What makes a better nanobody against an archaeal DUF2769 domain-containing protein

Target, DUF2769 domain-containing protein from Archaea: MEGMKDMSEEERTQAIEKIKEVCKTFCGECPSYKGTGETELAFCALGKSNAIKEEKGCLCPSCPITGQMSLRWNYYCTRGAGKEQSAAGNAEK
Starting nanobody, numbered sequentially along the chain: QVQLQQSGGGLVQAGGSLRLSCAASGRTSGIIFMGWFRQAPGKEREFVGGIIIEYGRITYADSVRGRFTISRDDAKATVYLQMNSLKPEDTAVYYCATVVYDYYYPYSYYETIWGQGTQVTVSS

This is the structural model for those sequences.
């Protein structure tokens, strides 16, 4: 996953689709995700959810994908992707 | 390509201890995460704890922190879950999960592999 910012848009899209298999294991099992009706994944890369409103716990610090992407925040589903949280100056986790 | 074999589990009285094992075989060099989830009857599966292999980072669900400990034996590609001070609410089927990352130029892929499950029953 290193160098994702150096990829073409097509390559980046394909990489994100591949990580969604892992996202089912982490986002899909997350207490903030379950029961919301949300079907999207990979919020750490794609941006926040329109459906997830409550922060009931977060598995992103346990997720190997965010580690590989050098992402240091949490609650991407409610607060935005890593790029957005970095720009906002959010506290690192 | 990676197979998991779980062992351990069983029946124990509240306050007791058990140790679960999850042994990986096959192409284990691509494993980037090993951890545990559990599912009690009538409830959704929940994260228990895990280790991100490259960095050695271990995290736990709040409900088990301080009572459960994850350790690993790299030579055997095995992760252990030591469960102390067990409570009836820890009763569940425990699943080992691993994430495999494999990079074959120009492709890469991820896969989550689940163990078969091990019953843990904690009686009062």
């Amino acid at each position: 996953m290193e160098g994702m910012k150096d990829m073409s848009e097509e390559e980046r899209t394909q990489a994100i689709e591949k990580i969604k298999e892992v996202c089912k294991t982490f986002c899909g099992e997350c207490p903030s995700y379950k029961g919301t009706g949300e079907t999207e994944l990979a919020f750490c890369a794609l941006g926040k959810s329109n459906a997830i409103k409550e922060e009931k716990g977060c598995l992103c610090p346990s997720c190997p994908i965010t580690g590989q992407m050098s992402l240091r925040w949490n609650y991407y589903c409610t607060r935005g992707a890593g790029k957005e949280q970095s720009a906002a100056g959010n506290a690192e986790k | 390509q990676v197979q998991l074999q779980q062992s351990g589990g069983g029946l124990v009285q509240a306050g007791g201890s058990l140790r679960l094992s999850c042994a990986a075989s096959g192409r284990t060099s691509g494993i980037i995460f090993m951890g545990w989830f559990r599912q009690a009857p009538g409830k959704e599966r929940e994260f228990v704890g895990g280790i991100i292999i490259e960095y050695g980072r271990i995290t736990y669900a709040d409900s088990v922190r301080g009572r459960f400990t994850i350790s690993r034996d790299d030579a055997k590609a095995t992760v252990y879950l030591q469960m102390n001070s067990l409570k009836p609410e820890d009763t569940a089927v425990y699943y080992c999960a691993t994430v495999v990352y494999d990079y074959y130029y120009p492709y890469s892929y991820y896969e989550t592999i689940w163990g078969q499950g091990t019953q843990v029953t904690v009686s009062s």

Structures and outcomes here are all computed, not measured, so treat every effect below as a likely but unverified prediction from a structural model.

1. The first trial makes one mutation in CDR3, Val99 to Trp. It is strongly disfavored by the calculation, so the starting design stays the running best. Val99 sits against the target's Val22 and Pro64, a small greasy contact. The model cannot place Trp99 with any confidence. Tryptophan is much larger than valine, and that size is probably the problem.

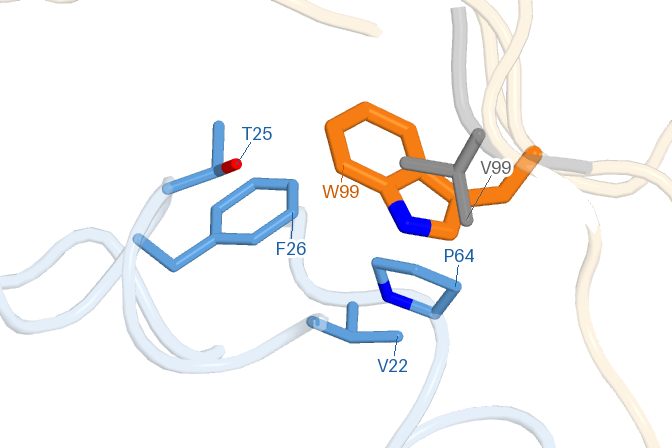
Val99 to Trp, with the old side chain in gray, the new one in orange and the target's Val22, Thr25, Phe26 and Pro64 in blue. Only one of the repeated predictions is pictured each time, with dashes for its possible hydrogen bonds; the text goes by what most predictions agree on, which may be fewer bonds.

2. This trial changes Ile52 to Gln, in CDR2. It is superior by the score and becomes the running best. Ile52 touches the target's Ser62, Cys63 and Pro64, while Gln52 rests on Ser62 and Gly67. Nearby, the binder's Arg57 gains a hydrogen bond to the backbone of the target's Leu71, though Glu44 loses its salt bridge with the target's Lys34. A polar side chain may simply suit this partly polar patch better.

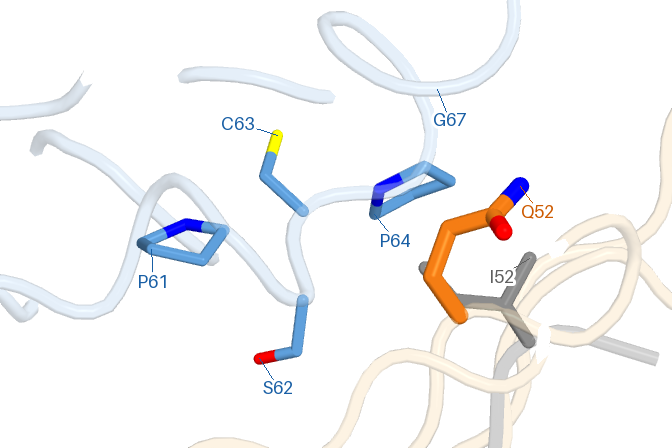
Ile52 to Gln, with the target's Pro61, Ser62, Cys63, Pro64 and Gly67.

3. At the same CDR2 position, the mutation is Gln52 to Leu. It comes out behind in the prediction, and Gln52 stays. Leu52 sits on the target's Ser62 and Pro64 and gives up Gly67. The binder's Glu44 regains its salt bridge with Lys34, but Arg57 loses its contacts with Leu71 and Arg72. As with Ile52, a purely greasy side chain seems a weaker match here than glutamine.

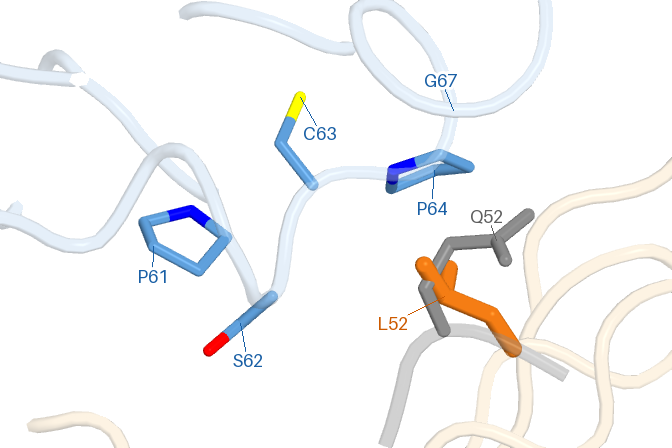
Gln52 to Leu, with the target's Pro61, Ser62, Cys63, Pro64 and Gly67.

4. Two mutations arrive together, Phe33 to Ser in CDR1 and Ser108 to Thr in CDR3. The pair is far inferior by the score and is dropped. Phe33 contacts the target's Phe26, Ser62 and Pro64; Ser33 keeps only Pro64. Residue 108 has just a marginal contact with the target's Lys18 either way. Losing a large aromatic side chain is the likelier cause, though this trial doesn't separate the two.

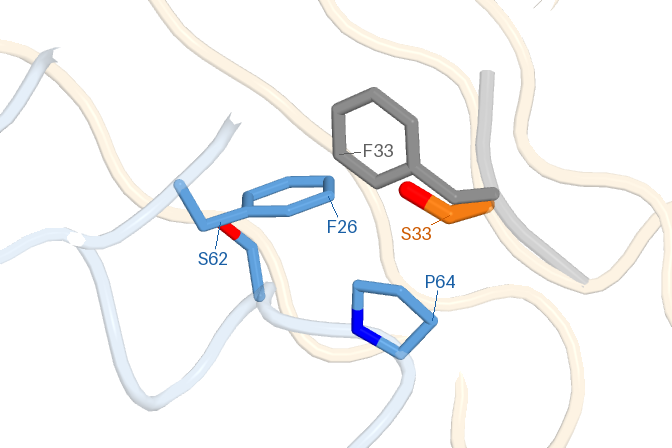
Phe33 to Ser, with the target's Phe26, Ser62 and Pro64.

5. The next pair is Tyr55 to Asn in CDR2 and Ser108 to Gly in CDR3. It is disfavored by the calculation, and the running best is unchanged. Tyr55 rests on the target's Gly67, which the shorter Asn55 hardly reaches. Residue 108 stays at the edge of Lys18 throughout. The binder's Arg57 also loses its contacts with the target's Leu71 and Arg72. Reduced reach at position 55 is a reasonable suspect, but not an isolated one.

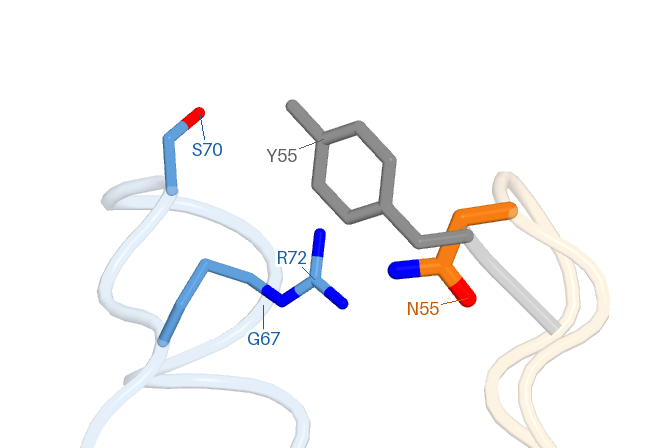
Tyr55 to Asn, with the target's Gly67, Ser70 and Arg72.

6. This trial combines Gln52 to Glu in CDR2 with Tyr110 to Phe in CDR3. The pair falls far behind in the prediction and is not kept. Gln52 sits on the target's Ser62 and Gly67, while Tyr110 contacts Lys18, Val22, Ile65 and Gln68 and hydrogen-bonds to Gln68. Neither replacement is placed reliably. The added negative charge and the lost hydroxyl are both possible culprits, and nothing here tells them apart.

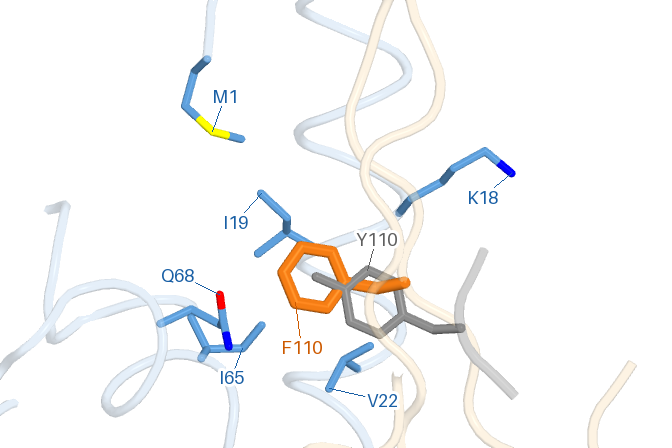
Tyr110 to Phe, with the target's Met1, Lys18, Ile19, Val22, Ile65 and Gln68.

7. Both mutations are in CDR3 this time, Tyr107 to Trp and Thr112 to Arg. Together they are superior by the score, and both are carried forward. Tyr107 has no steady contact with the target; Trp107 reaches Gly3, Met4, Met7, Ala15, Ile19, Gln68 and Met69. Thr112 only grazes Thr25, whereas Arg112 forms a salt bridge with the target's Glu21 and a hydrogen bond to Thr25. Large aromatic surface and opposite charge could each help, but the credit is shared.

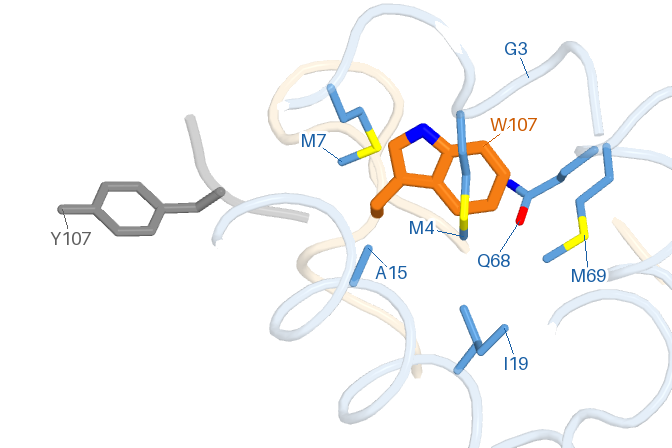
Tyr107 to Trp, with the old binder laid onto the new pose and the target's Gly3, Met4, Met7, Ala15, Ile19, Gln68 and Met69.

8. Here Tyr101 to Gln and Ser108 to Thr, both in CDR3, are tried together. The score barely distinguishes the result from the running best, which stays as it is. Tyr101 rests against the target's Gln68, and Gln101 hydrogen-bonds to it instead. Residue 108 remains marginal. One polar contact replacing one packing contact looks like an even trade.

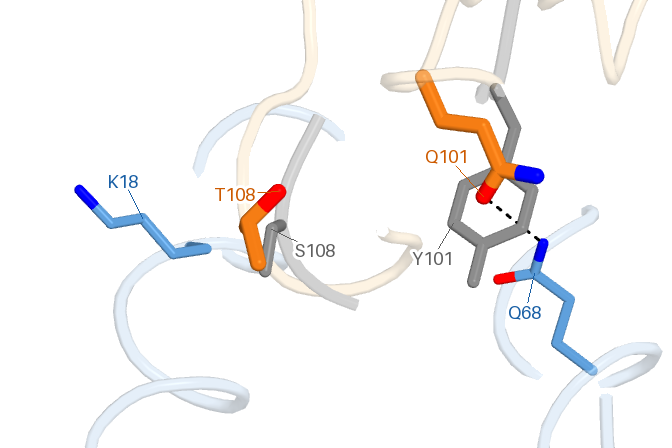
Tyr101 to Gln and Ser108 to Thr, with the target's Lys18 and Gln68.

9. A single CDR3 mutation follows, Arg112 to Leu. It is strongly disfavored by the calculation, so Arg112 remains. The arginine's salt bridge with the target's Glu21 and its hydrogen bond to Thr25 disappear, leaving Leu112 in contact with Thr25 alone. The binder's Tyr110 also loses its hydrogen bond to Gln68. A greasy side chain is probably a poor match for these charged and polar neighbors.

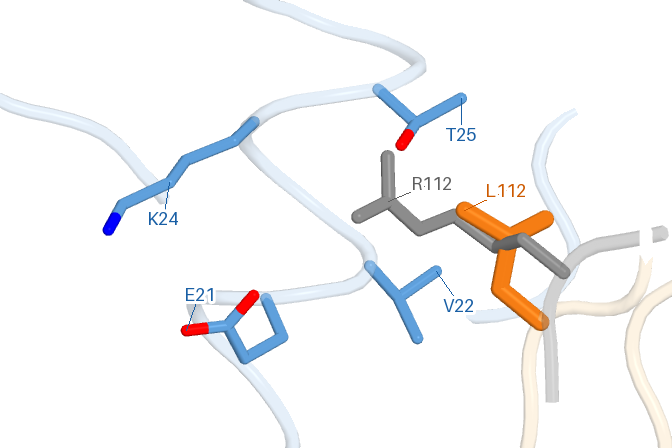
Arg112 to Leu, with the target's Glu21, Val22, Lys24 and Thr25.

10. The mutations are Gly30 to Ser in CDR1 and Glu54 to Lys in CDR2. The prediction puts them level with the running best, and they are not adopted. Neither original residue has a steady contact with the target. Ser30 makes none either, and Lys54 only skirts Gly67, Gln68 and Ser70. With no acidic target residue among those neighbors, the new positive charge has little obvious to gain.

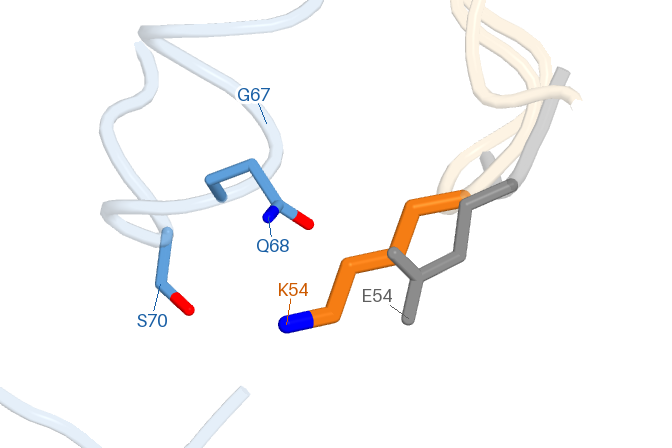
Glu54 to Lys, with the target's Gly67, Gln68 and Ser70.

11. Two tyrosines change at once, Tyr55 to Gln in CDR2 and Tyr101 to Gln in CDR3. The pair comes out ahead in the prediction, and both become part of the running best. Gln55 still rests on the target's Gly67, and Gln101 hydrogen-bonds to Gln68. The binder's Glu44 regains its salt bridge with Lys34, and Gln52 gains a hydrogen bond to the backbone of Pro61. Polar side chains seem to suit both spots, but their shares can't be divided.

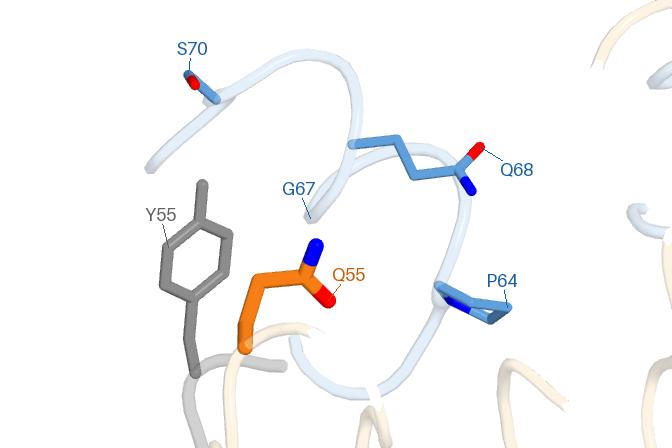
Tyr55 to Gln, with the target's Pro64, Gly67, Gln68 and Ser70.

12. Now Ser108 to Thr is tested alone in CDR3. It is neither favored nor disfavored by the calculation, and Ser108 stays. Both side chains are only marginally near the target's Lys18, so a slightly larger one has little to change. This also makes residue 108 a less likely cause of the trouble in trial 4.

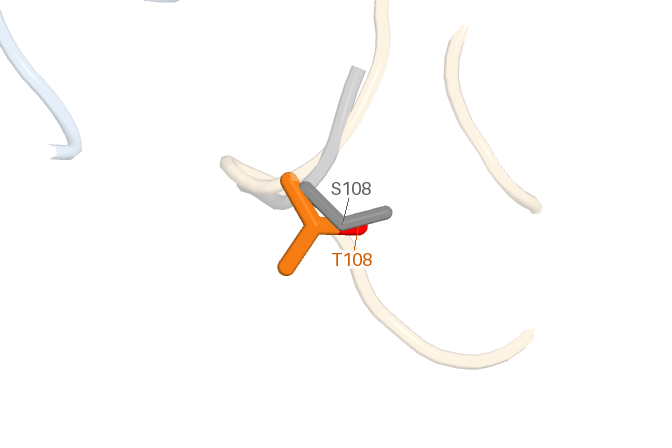
Ser108 to Thr, with no target residue close enough to be drawn.

13. Position 112 in CDR3 returns with Arg112 to Gly. The score is about equal to that of the running best, which keeps its arginine. Arg112 has a salt bridge with the target's Glu21 but also sits close to Lys24, which carries the same charge. Gly112 has only a faint contact with Thr25. Attraction and repulsion may largely cancel, so removing both costs little.

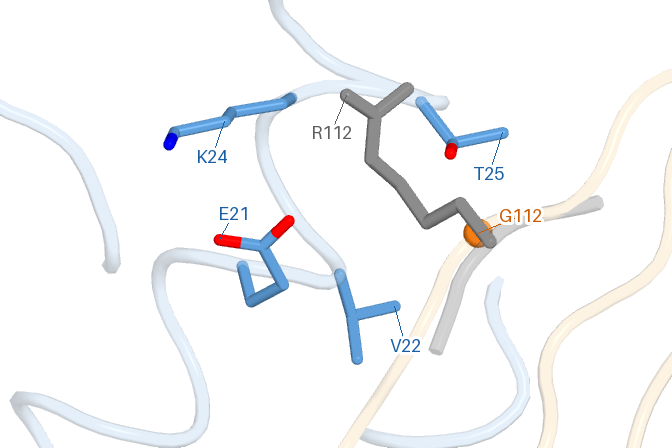
Arg112 to Gly, with the target's Glu21, Val22, Lys24 and Thr25.

14. The mutation is Tyr105 to Pro, in CDR3. It is superior by the score and joins the running best. Residue 105 has no steady contact with the target before or after. What changes is nearby: the binder's Trp107 leaves Met4, Met7 and Ile19 and gains Glu11, Gln14 and Lys18. Proline is rigid and may favor a different loop shape, though the contacts don't prove it.

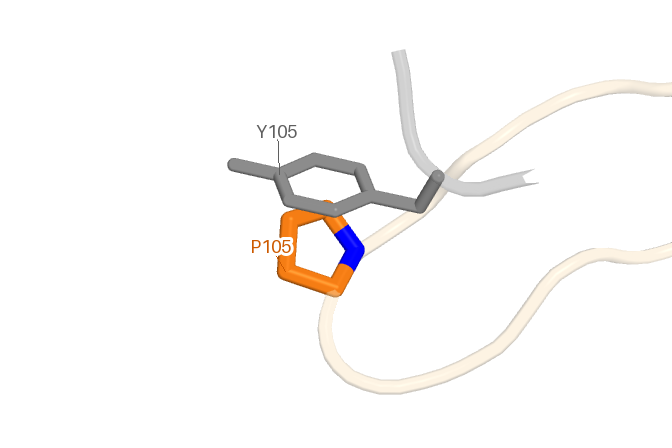
Tyr105 to Pro, with the old binder laid onto the new pose and no target residue close enough to be drawn.

15. Arg112 to Leu is tried again in CDR3, now alongside Pro105. It is again far inferior by the score, and Arg112 stays. Leu112 touches the target's Glu21 and Thr25 but loses the salt bridge. The binder's Phe37 also loses Glu29, and Trp107 loses Glu11. The mismatch between a greasy side chain and charged surroundings remains the simplest reading.

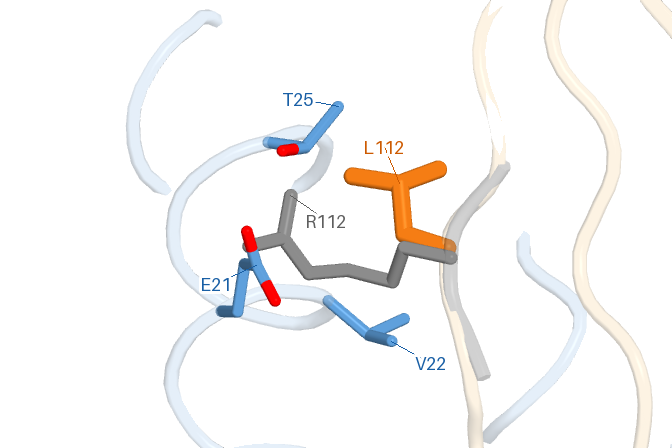
Arg112 to Leu, with the old binder laid onto the new pose and the target's Glu21, Val22 and Thr25.

16. Two CDR2 mutations are paired, Gln52 to Leu and Gln55 to Tyr. They come out behind in the prediction, and both glutamines remain. Gln52 hydrogen-bonds to the backbone of the target's Pro61 and Cys63, which Leu52 cannot do. Tyr55 still rests on Gly67 and adds hydrogen bonds to the backbone of Gly67 and Gln68. The lost polarity at position 52 is the likelier cost, in line with trial 3.

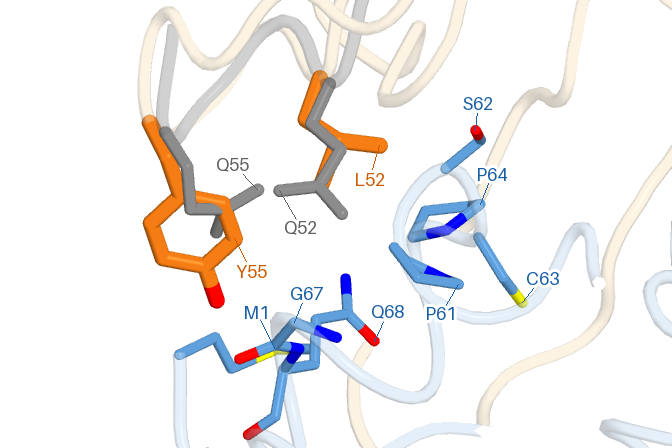
Gln52 to Leu and Gln55 to Tyr, with the target's Met1, Pro61, Ser62, Cys63, Pro64, Gly67 and Gln68.

17. In CDR3, Trp107 to Phe is combined with Arg112 to Thr. The calculation rates the pair about even with the running best, so neither is taken up. Phe107 keeps the tryptophan's contacts with the target's Glu11, Gln14, Ala15 and Lys18. Thr112 gives up the salt bridge with Glu21 but hydrogen-bonds to Thr25. Another aromatic and a small polar side chain appear to be adequate substitutes.

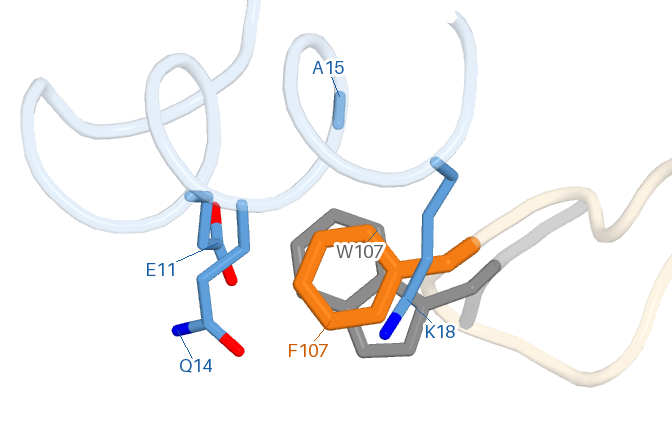
Trp107 to Phe, with the target's Glu11, Gln14, Ala15 and Lys18.

18. This trial pairs Val99 to Ile with Tyr109 to Phe, both in CDR3. The prediction shows no real difference, and the running best stands. Ile99 keeps the target's Val22 and Pro64 and adds Phe26, while Phe109 still sits against Lys18. Both replacements are close in size and character to the originals, which fits the flat result.

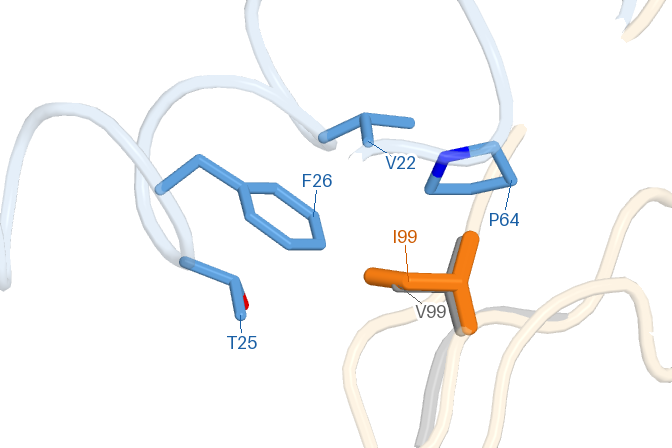
Val99 to Ile, with the target's Val22, Thr25, Phe26 and Pro64.

The overall best is the design from trial 14, carrying Gln52, Gln55, Gln101, Pro105, Trp107 and Arg112. It is far superior to the starting design by the score, and its modelled interface is confident.

Final nanobody: QVQLQQSGGGLVQAGGSLRLSCAASGRTSGIIFMGWFRQAPGKEREFVGGIQIEQGRITYADSVRGRFTISRDDAKATVYLQMNSLKPEDTAVYYCATVVQDYYPPWSYYERIWGQGTQVTVSS

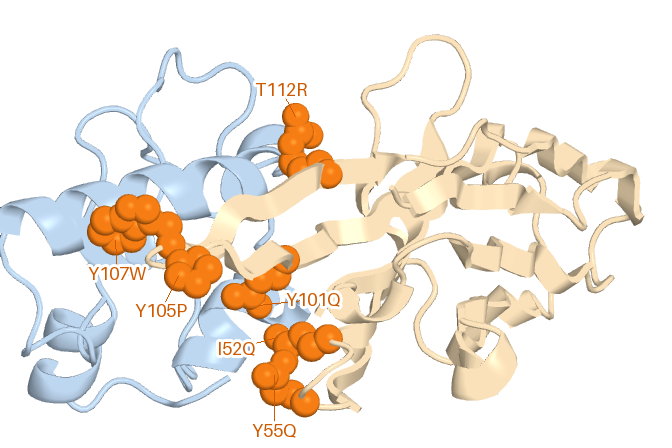
The whole final complex, with the target in pale blue, the binder in pale orange and the side chains that differ from the start as orange spheres.

So what does this target want from a binder? Around its Val22 and Pro64, the predictions favor a modest aliphatic side chain at binder position 99: valine or isoleucine, not tryptophan. Phe33 probably matters as an aromatic beside Phe26 and Pro64, though its replacement was only tested in a pair. Position 52, near Ser62 and Cys63, favors neutral, polar glutamine over isoleucine or leucine; glutamate looks risky, but that too comes from a pair. At 55, glutamine or tyrosine can rest on Gly67, while asparagine appears too short. Gln101 is a sound partner for Gln68.

Along the helix containing Glu11, Ala15 and Lys18, an aromatic at 107 looks useful, and Pro105 seems to help from outside the contact surface. Keep Tyr110, since the one trial that altered it fared badly, with the cause unresolved. Near Glu21, Lys24 and Thr25, position 112 accepts arginine, glycine and probably threonine, so the salt bridge looks optional. Leucine there is the clearest thing to avoid.